User: The target is TusB, a sulfur transfer complex subunit from Enterobacterales.

Target sequence: MLHLIMSSPVTLDMDYLETFIGQTDDILLLQDAVYAGVANSHYFSKLIAKKQSGFYVLKEDAQARGITALLGPKFQLISYQQFVELTVKHSKQITW

Starting minibinder: HPSFEEILDAMTDKEQVALAREGKRKGEPRSFFIKVLKAMAKKLDAPPSPRGQNEFLQVVALLN

A model of the two together, with the target as the first chain:
Amino acid sequence: MLHLIMSSPVTLDMDYLETFIGQTDDILLLQDAVYAGVANSHYFSKLIAKKQSGFYVLKEDAQARGITALLGPKFQLISYQQFVELTVKHSKQITW
Amino acid sequence: HPSFEEILDAMTDKEQVALAREGKRKGEPRSFFIKVLKAMAKKLDAPPSPRGQNEFLQVVALLN
């Protein structure tokens, strides 16, 4: 499952959301949701502790907000081409 | 004869969304929308263009 997260962590309950994310799912943060990927922000803390990979941030959205250097170590910056690759990898997606 | 990919590359973002929406109405397979997304991604990854994200996301929504 591909999880597309587009809303700010101020307006979206990330603690509730993380309970629906499986170990083989991928997470892509877009728009204002990229702030949830900042190191020590405490978002996704349970999921970061046990899930080894599959945490992504759209590069352009992180760059526009000036946070690329602040992202937690498990969050990978990706291009739009890599975004398309995630939609090929997963047959289903959920937009939060 | 231009390829489908060459035709897509010549389109604006709005034209690409319109094509994708028509494809959804016609029941085109998932691979059709992936080709549209690939063409849009080439433009979006080319600096300095922040425009076109909303159109890209509209086509992503058609995958479901």

Expert: Every structure and binding outcome here is computed, not measured.

User: The first candidate swaps D45E and V60I. Binder D45 hydrogen-bonds to the backbone of target Y80 and Q81, near the like-charged E60, while V60 rests on target F83. How does it fare?

Expert: It ranks worse, so the start remains the working design. E45 keeps those bonds and adds one to target S79, and I60 keeps valine's contacts, leaving the decline unexplained.

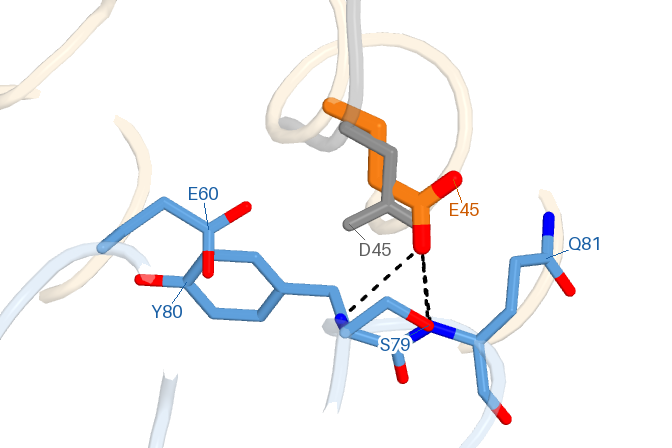
D45E beside target E60, S79, Y80 and Q81, with the old side chain gray, the new orange and the target blue. These views use one predicted model apiece and draw its polar contacts as dashes; only those that persist from model to model count as bonds in the text.

User: What about I34T and L63F? I34, in the binder's third helix, touches target T87 and V88; L63, in its fourth, touches target T87 and Q93.

Expert: Predicted affinity falls. F63 keeps both neighbors, but the smaller, more polar T34 reaches only target V88, which may cost nonpolar packing.

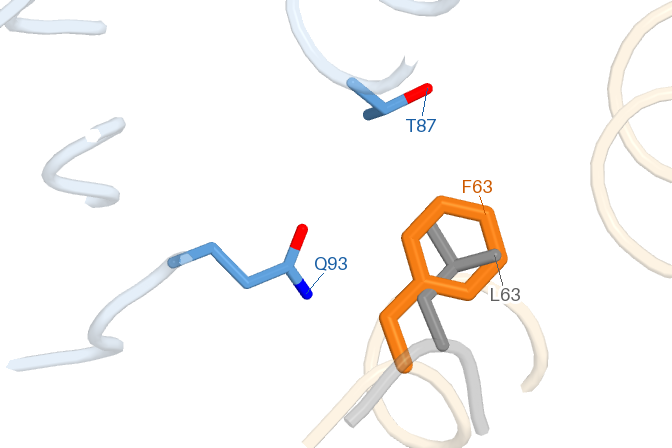
L63F with target T87 and Q93.

User: And I34N, F56I and N64F? Binder F56 lies against target Y80, F83 and V84, and the terminal N64 bonds to target Q93's backbone.

Expert: This ranks far worse, with no reliable placement on the target. Losing the broad ring at 56 is a plausible cause, though the swaps can't be separated.

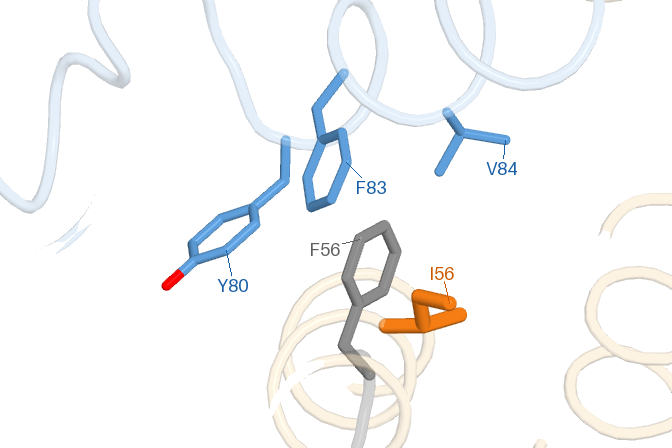
F56I with target Y80, F83 and V84.

User: Suppose those backbone-bonding and aromatic positions take D45N and F56L.

Expert: Binding is predicted to weaken sharply. N45 loses the backbone bonds, and L56 touches only target F83. Both similar-looking replacements seem to loosen the hold around target Y80.

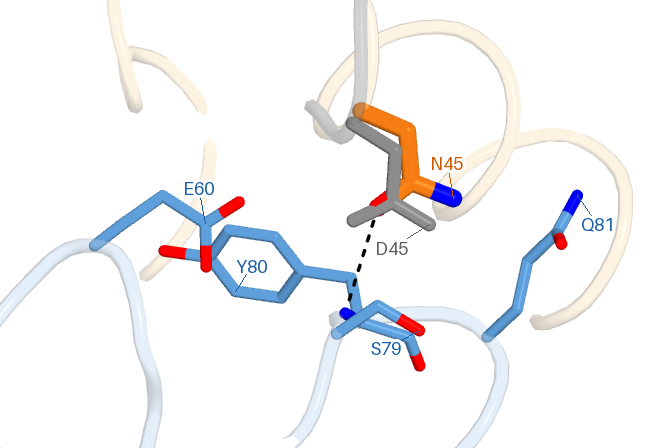
D45N with target E60, S79, Y80 and Q81.

User: Next come R30D, A41D and F56D. Binder R30 bonds to the backbone of target T87, H90 and S91; A41 sits against target Y80 and Q81.

Expert: They are expected to hurt badly, and the complex becomes uncertain. Aspartate can't donate arginine's hydrogen bonds, and burying charge at 41 and 56 is probably costly.

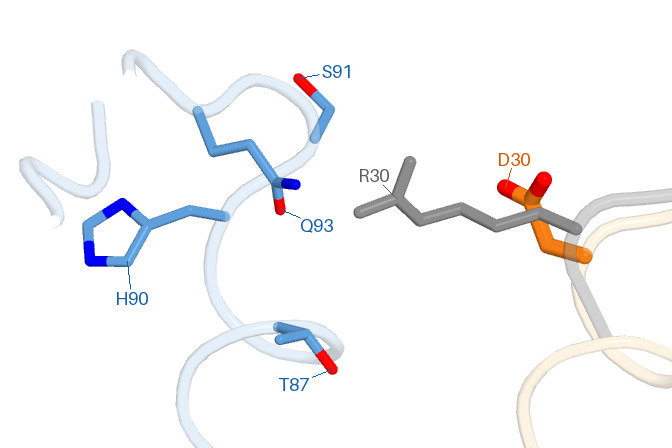
R30D laid onto the earlier design's pose, with target T87, H90, S91 and Q93.

User: How about L44F and N54S? Binder L44 touches target Y80, while N54 has no lasting partner.

Expert: The pair ranks worse. F44 still meets target Y80 and binder P48 joins it, but binder D45 loses its backbone bond there. The larger ring may nudge its neighbor aside.

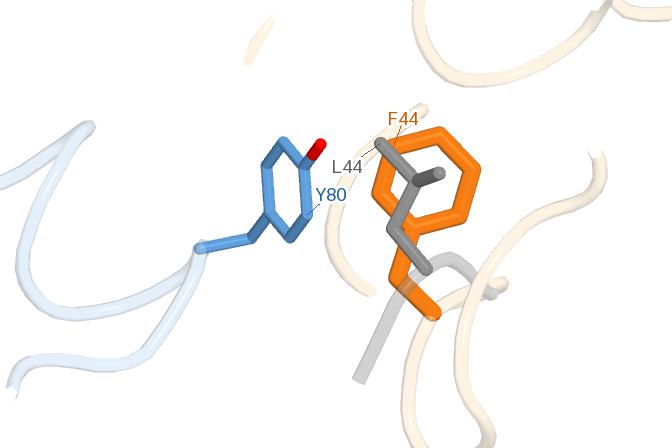
L44F with target Y80.

User: What of K38L, F56Y and N64H? Binder K38 leans on target V84, as F56 does.

Expert: Predicted affinity drops steeply. L38 keeps that contact, and Y56 adds bonds to the backbone of target Y80 and V84. However, H64 loses its bond to target Q93, and binder R30 lets go of target S91. Accommodating the hydroxyl may shift the interface.

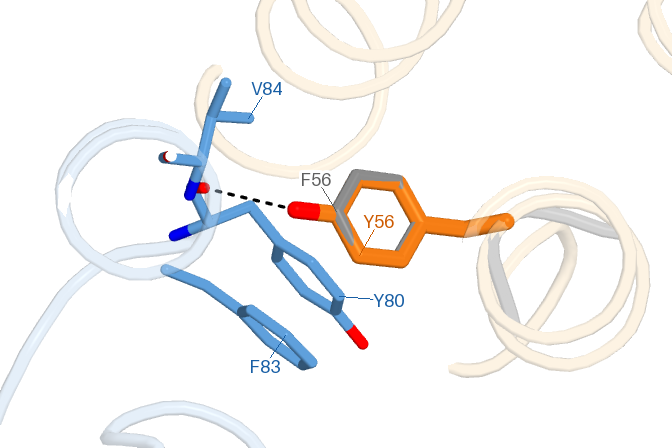
F56Y with target Y80, F83 and V84.

User: Consider Q53D with N64M. Q53, in the binder's fourth helix, hydrogen-bonds to target D61 and Y80.

Expert: The candidate ranks far worse and finds no dependable binding position. Aspartate would face the acidic target D61, so repulsion is likely, though M64 may contribute.

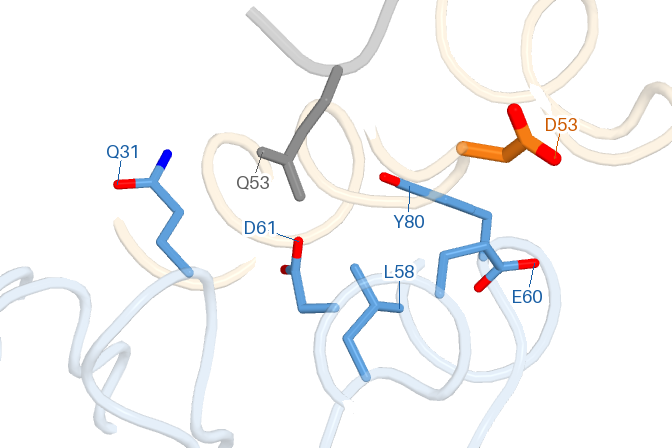
Q53D laid onto the earlier design's pose, with target Q31, L58, E60, D61 and Y80.

User: And A41R with N54D, changing the alanine against target Y80 and Q81 and a position without steady contacts?

Expert: They are predicted to be very harmful, leaving no trustworthy complex. Arginine probably can't fit where a methyl group sat.

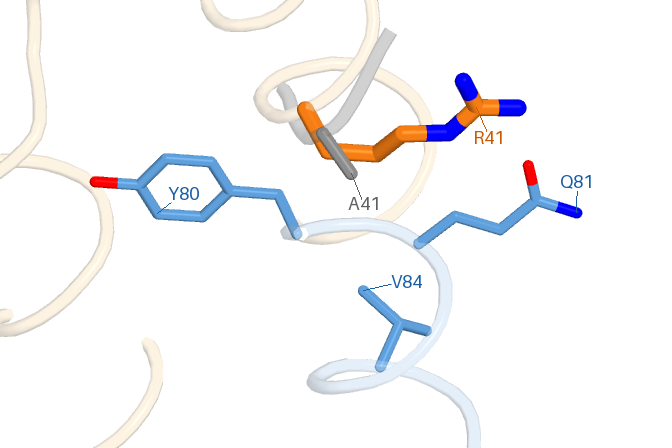
A41R with target Y80, Q81 and V84.

User: What if D45I, F56L and N64G replace two backbone-bonding residues and the ring on target F83?

Expert: That ranks far worse, with the binder's placement unresolved. Isoleucine and glycine offer no side-chain hydrogen bonds, and leucine likely covers less of the hydrophobic patch.

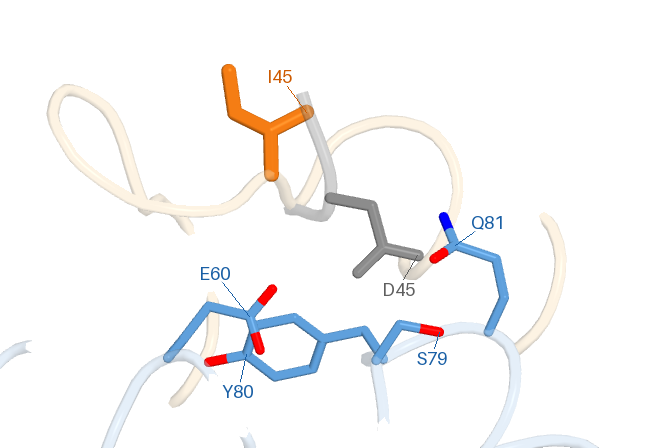
D45I with target E60, S79, Y80 and Q81.

User: Take L57I, V60I and N64Q. Binder L57 nestles against target M6 and F83.

Expert: These are expected to hurt. I60 keeps valine's contacts, but I57 loses target F83 and Q64 only grazes target Q93. Branching near the backbone may shorten position 57's reach.

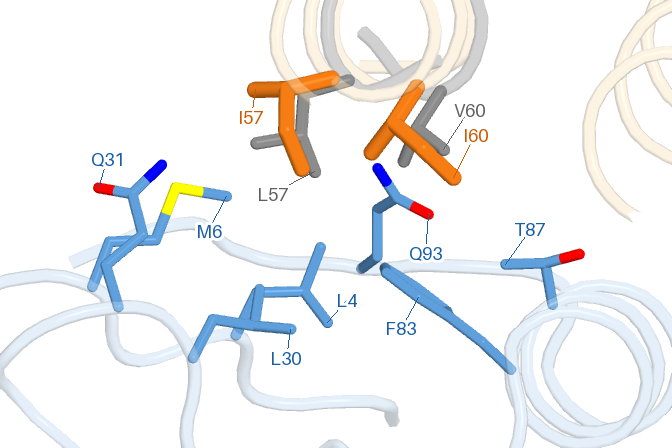
L57I and V60I with target L4, M6, L30, Q31, F83, T87 and Q93.

User: What about Q53Y, F56Y and L57Y, along the helix face covering target Y80 and F83?

Expert: Predicted binding weakens greatly. Y57 gains target L30 and Y56 keeps its neighbors, but Y53 loses the bonds to target D61 and Y80, and binder R30 loses target S91. The added packing apparently can't replace those polar links.

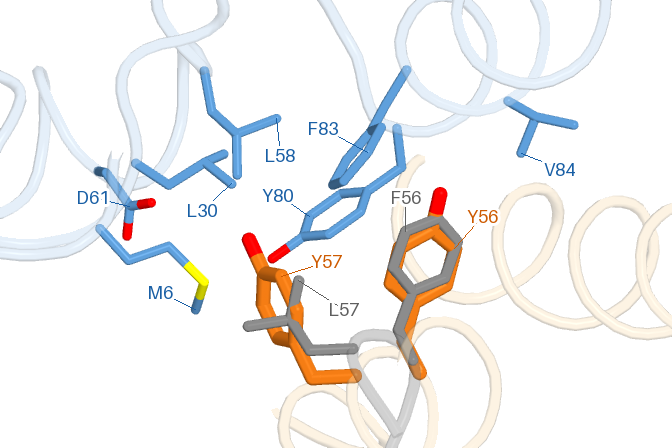
L57Y and F56Y with target M6, L30, L58, D61, Y80, F83 and V84.

User: And L57F with V60L, where both old residues touch target F83?

Expert: It ranks worse. F57 also reaches target L30, but L60 loses valine's backbone bond to target Q93, and binder L63 loses its contacts. Extra bulk may lift the helix end away.

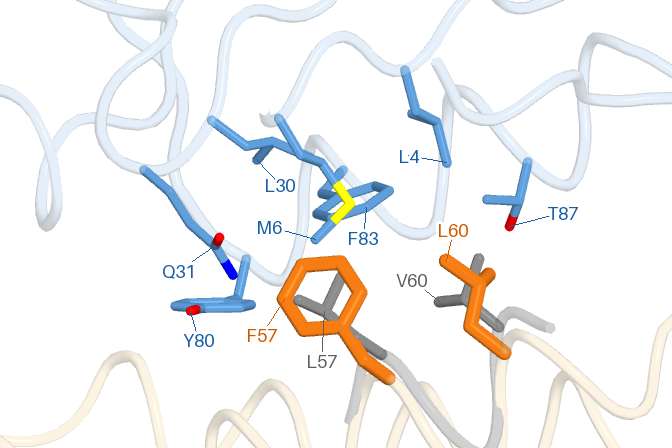
L57F and V60L with target L4, M6, L30, Q31, Y80, F83 and T87.

User: How do V17L and R30K do? V17, in the binder's second helix, has no regular target contact; R30 bonds to the backbone of target T87, H90 and S91.

Expert: They are predicted to strengthen binding, and this becomes the working design. L17 stays off the interface, while K30 holds target T87 and H90 but not S91. Binder K38 and L63 also lose some packing, so contacts don't explain the gain, and either swap could be responsible.

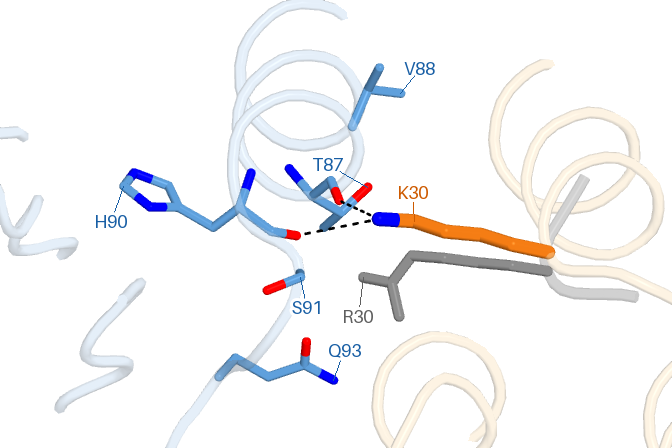
R30K with target T87, V88, H90, S91 and Q93.

User: Now K38R, P47R and R51E. Binder K38 only brushes target Q81 and V84; the loop's P47 and the fourth helix's R51 lack steady partners.

Expert: Predicted affinity rises, and all three enter the working design. R38 forms a salt bridge with target E85, binder D45 adds a bond to target Q81, and binder P48 meets target E60. The charge pair is a likely contributor, though R47 and E51, still without contacts, could help indirectly.

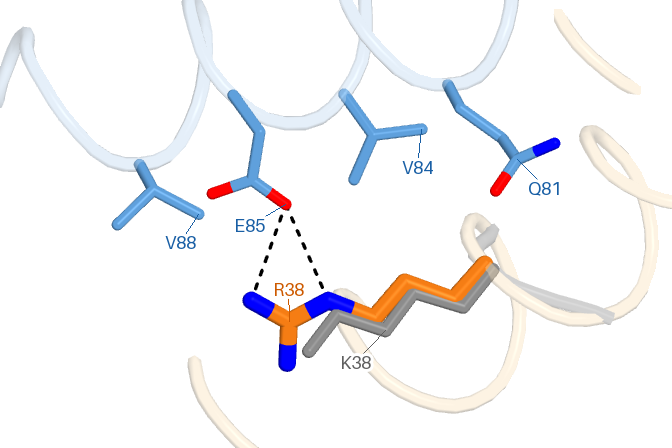
K38R with target Q81, V84, E85 and V88.

User: What about A41Y and L57F, replacing the alanine against target Y80 and Q81 and the leucine against target M6 and F83?

Expert: This ranks far below the working design, with no credible docking. An earlier candidate carrying F57 still docked, so crowding at 41 is the stronger suspect.

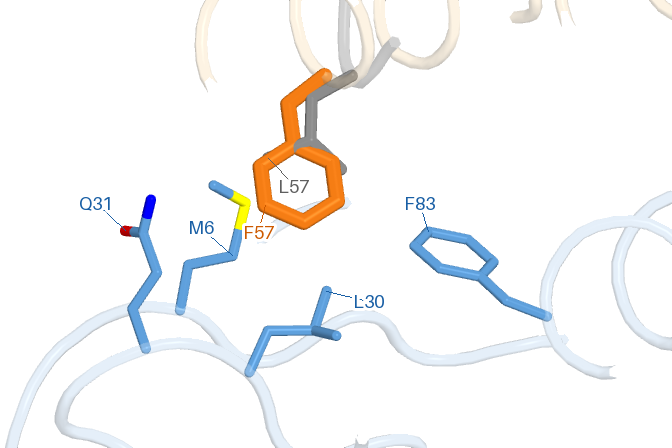
L57F with target M6, L30, Q31 and F83.

User: And D45V with L57V? Binder D45 now holds target Q81's side chain as well as the backbone there.

Expert: The pair is predicted to be harmful. V45 merely touches target Q81, and V57 loses target F83, as isoleucine did. Binder V60 gains target T87, apparently too little compensation for the lost bonds and packing.

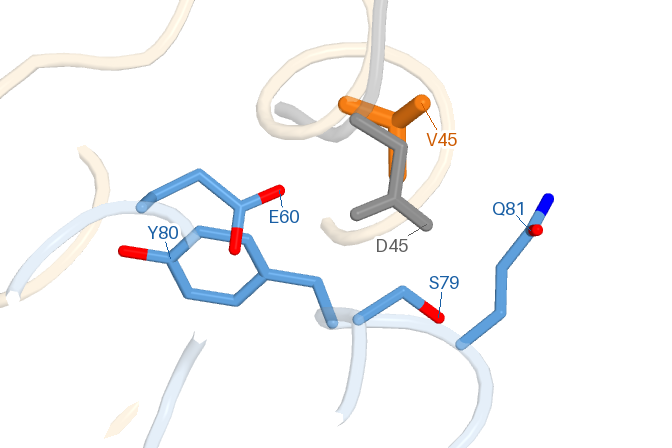
D45V with target E60, S79, Y80 and Q81.

User: Consider K30V and L63Y. Binder K30 bonds to the backbone of target T87 and H90, and L63 rests on target T87.

Expert: It ranks worse. Y63 hydrogen-bonds to target T87, but V30 loses touch with the target and binder V60 leaves target F83. Position 30 probably needs a long hydrogen-bond donor.

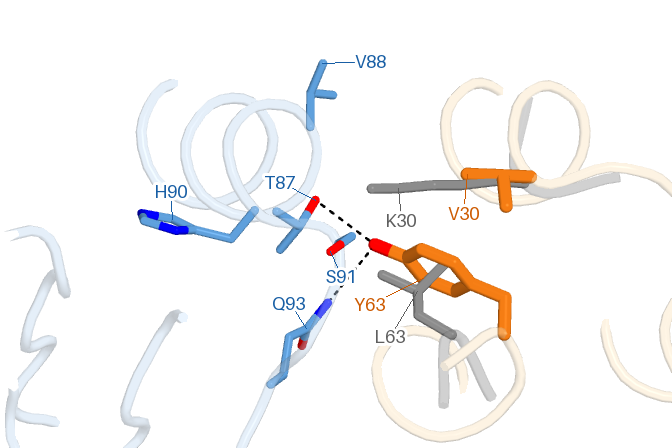
K30V and L63Y with target T87, V88, H90, S91 and Q93.

User: What about I34Y and N64Q? Binder I34 now touches only target V88, and N64 bonds to target Q93's backbone.

Expert: Together they are predicted to be harmless but no help, so the working design stays. Y34 adds packing and a backbone bond at target T87, while Q64 loses its bond and binder K30 trades target T87 and H90 for S91. Gains and losses may cancel.

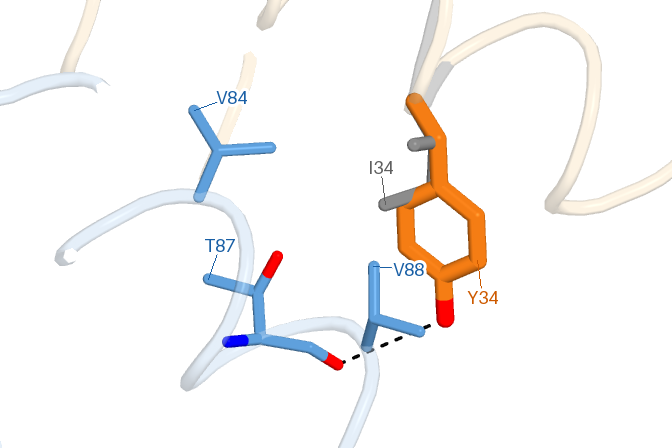
I34Y with target V84, T87 and V88.

User: Which design comes out best overall?

Expert: The one carrying V17L, R30K, K38R, P47R and R51E, which ranks far better than the start and has a confidently predicted interface.

Its sequence: HPSFEEILDAMTDKEQLALAREGKRKGEPKSFFIKVLRAMAKKLDARPSPEGQNEFLQVVALLN

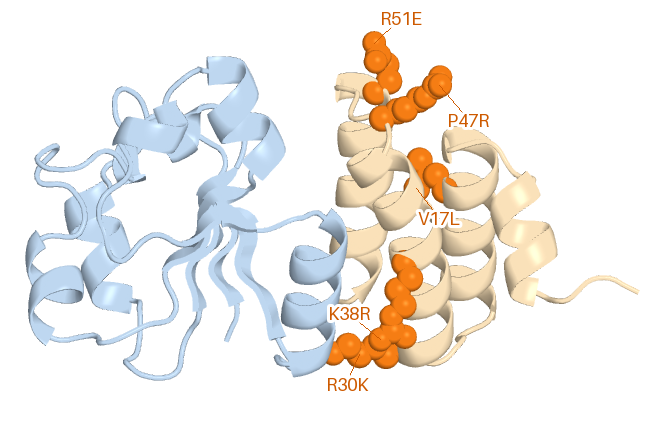
The whole final complex, with the target pale blue, the binder pale orange and side chains that differ from the start as orange spheres.

User: What does TusB want from a binder?

Expert: The predictions favor a snug nonpolar face over target Y80, F83, V84 and M6. The binder supplies phenylalanine at 56, leucine at 37, 44 and 57, valine at 60 and a small alanine at 41. Binder I34 and L63 extend it to target V88 and T87.

Around that face they favor well-placed polar groups: binder D45 for the backbone of target Y80 and Q81, binder Q53 for target D61 and Y80, binder K30 for the backbone of target T87 and H90, and binder R38 for target E85. Binder N64 bonds to target Q93 but seems more negotiable.

They disfavor bulk or charge at binder position 41, an acid at 53, losing the donor at 30, and even similar replacements at 45, 56 and 57. Since every candidate combines swaps, these preferences for individual positions remain inferences.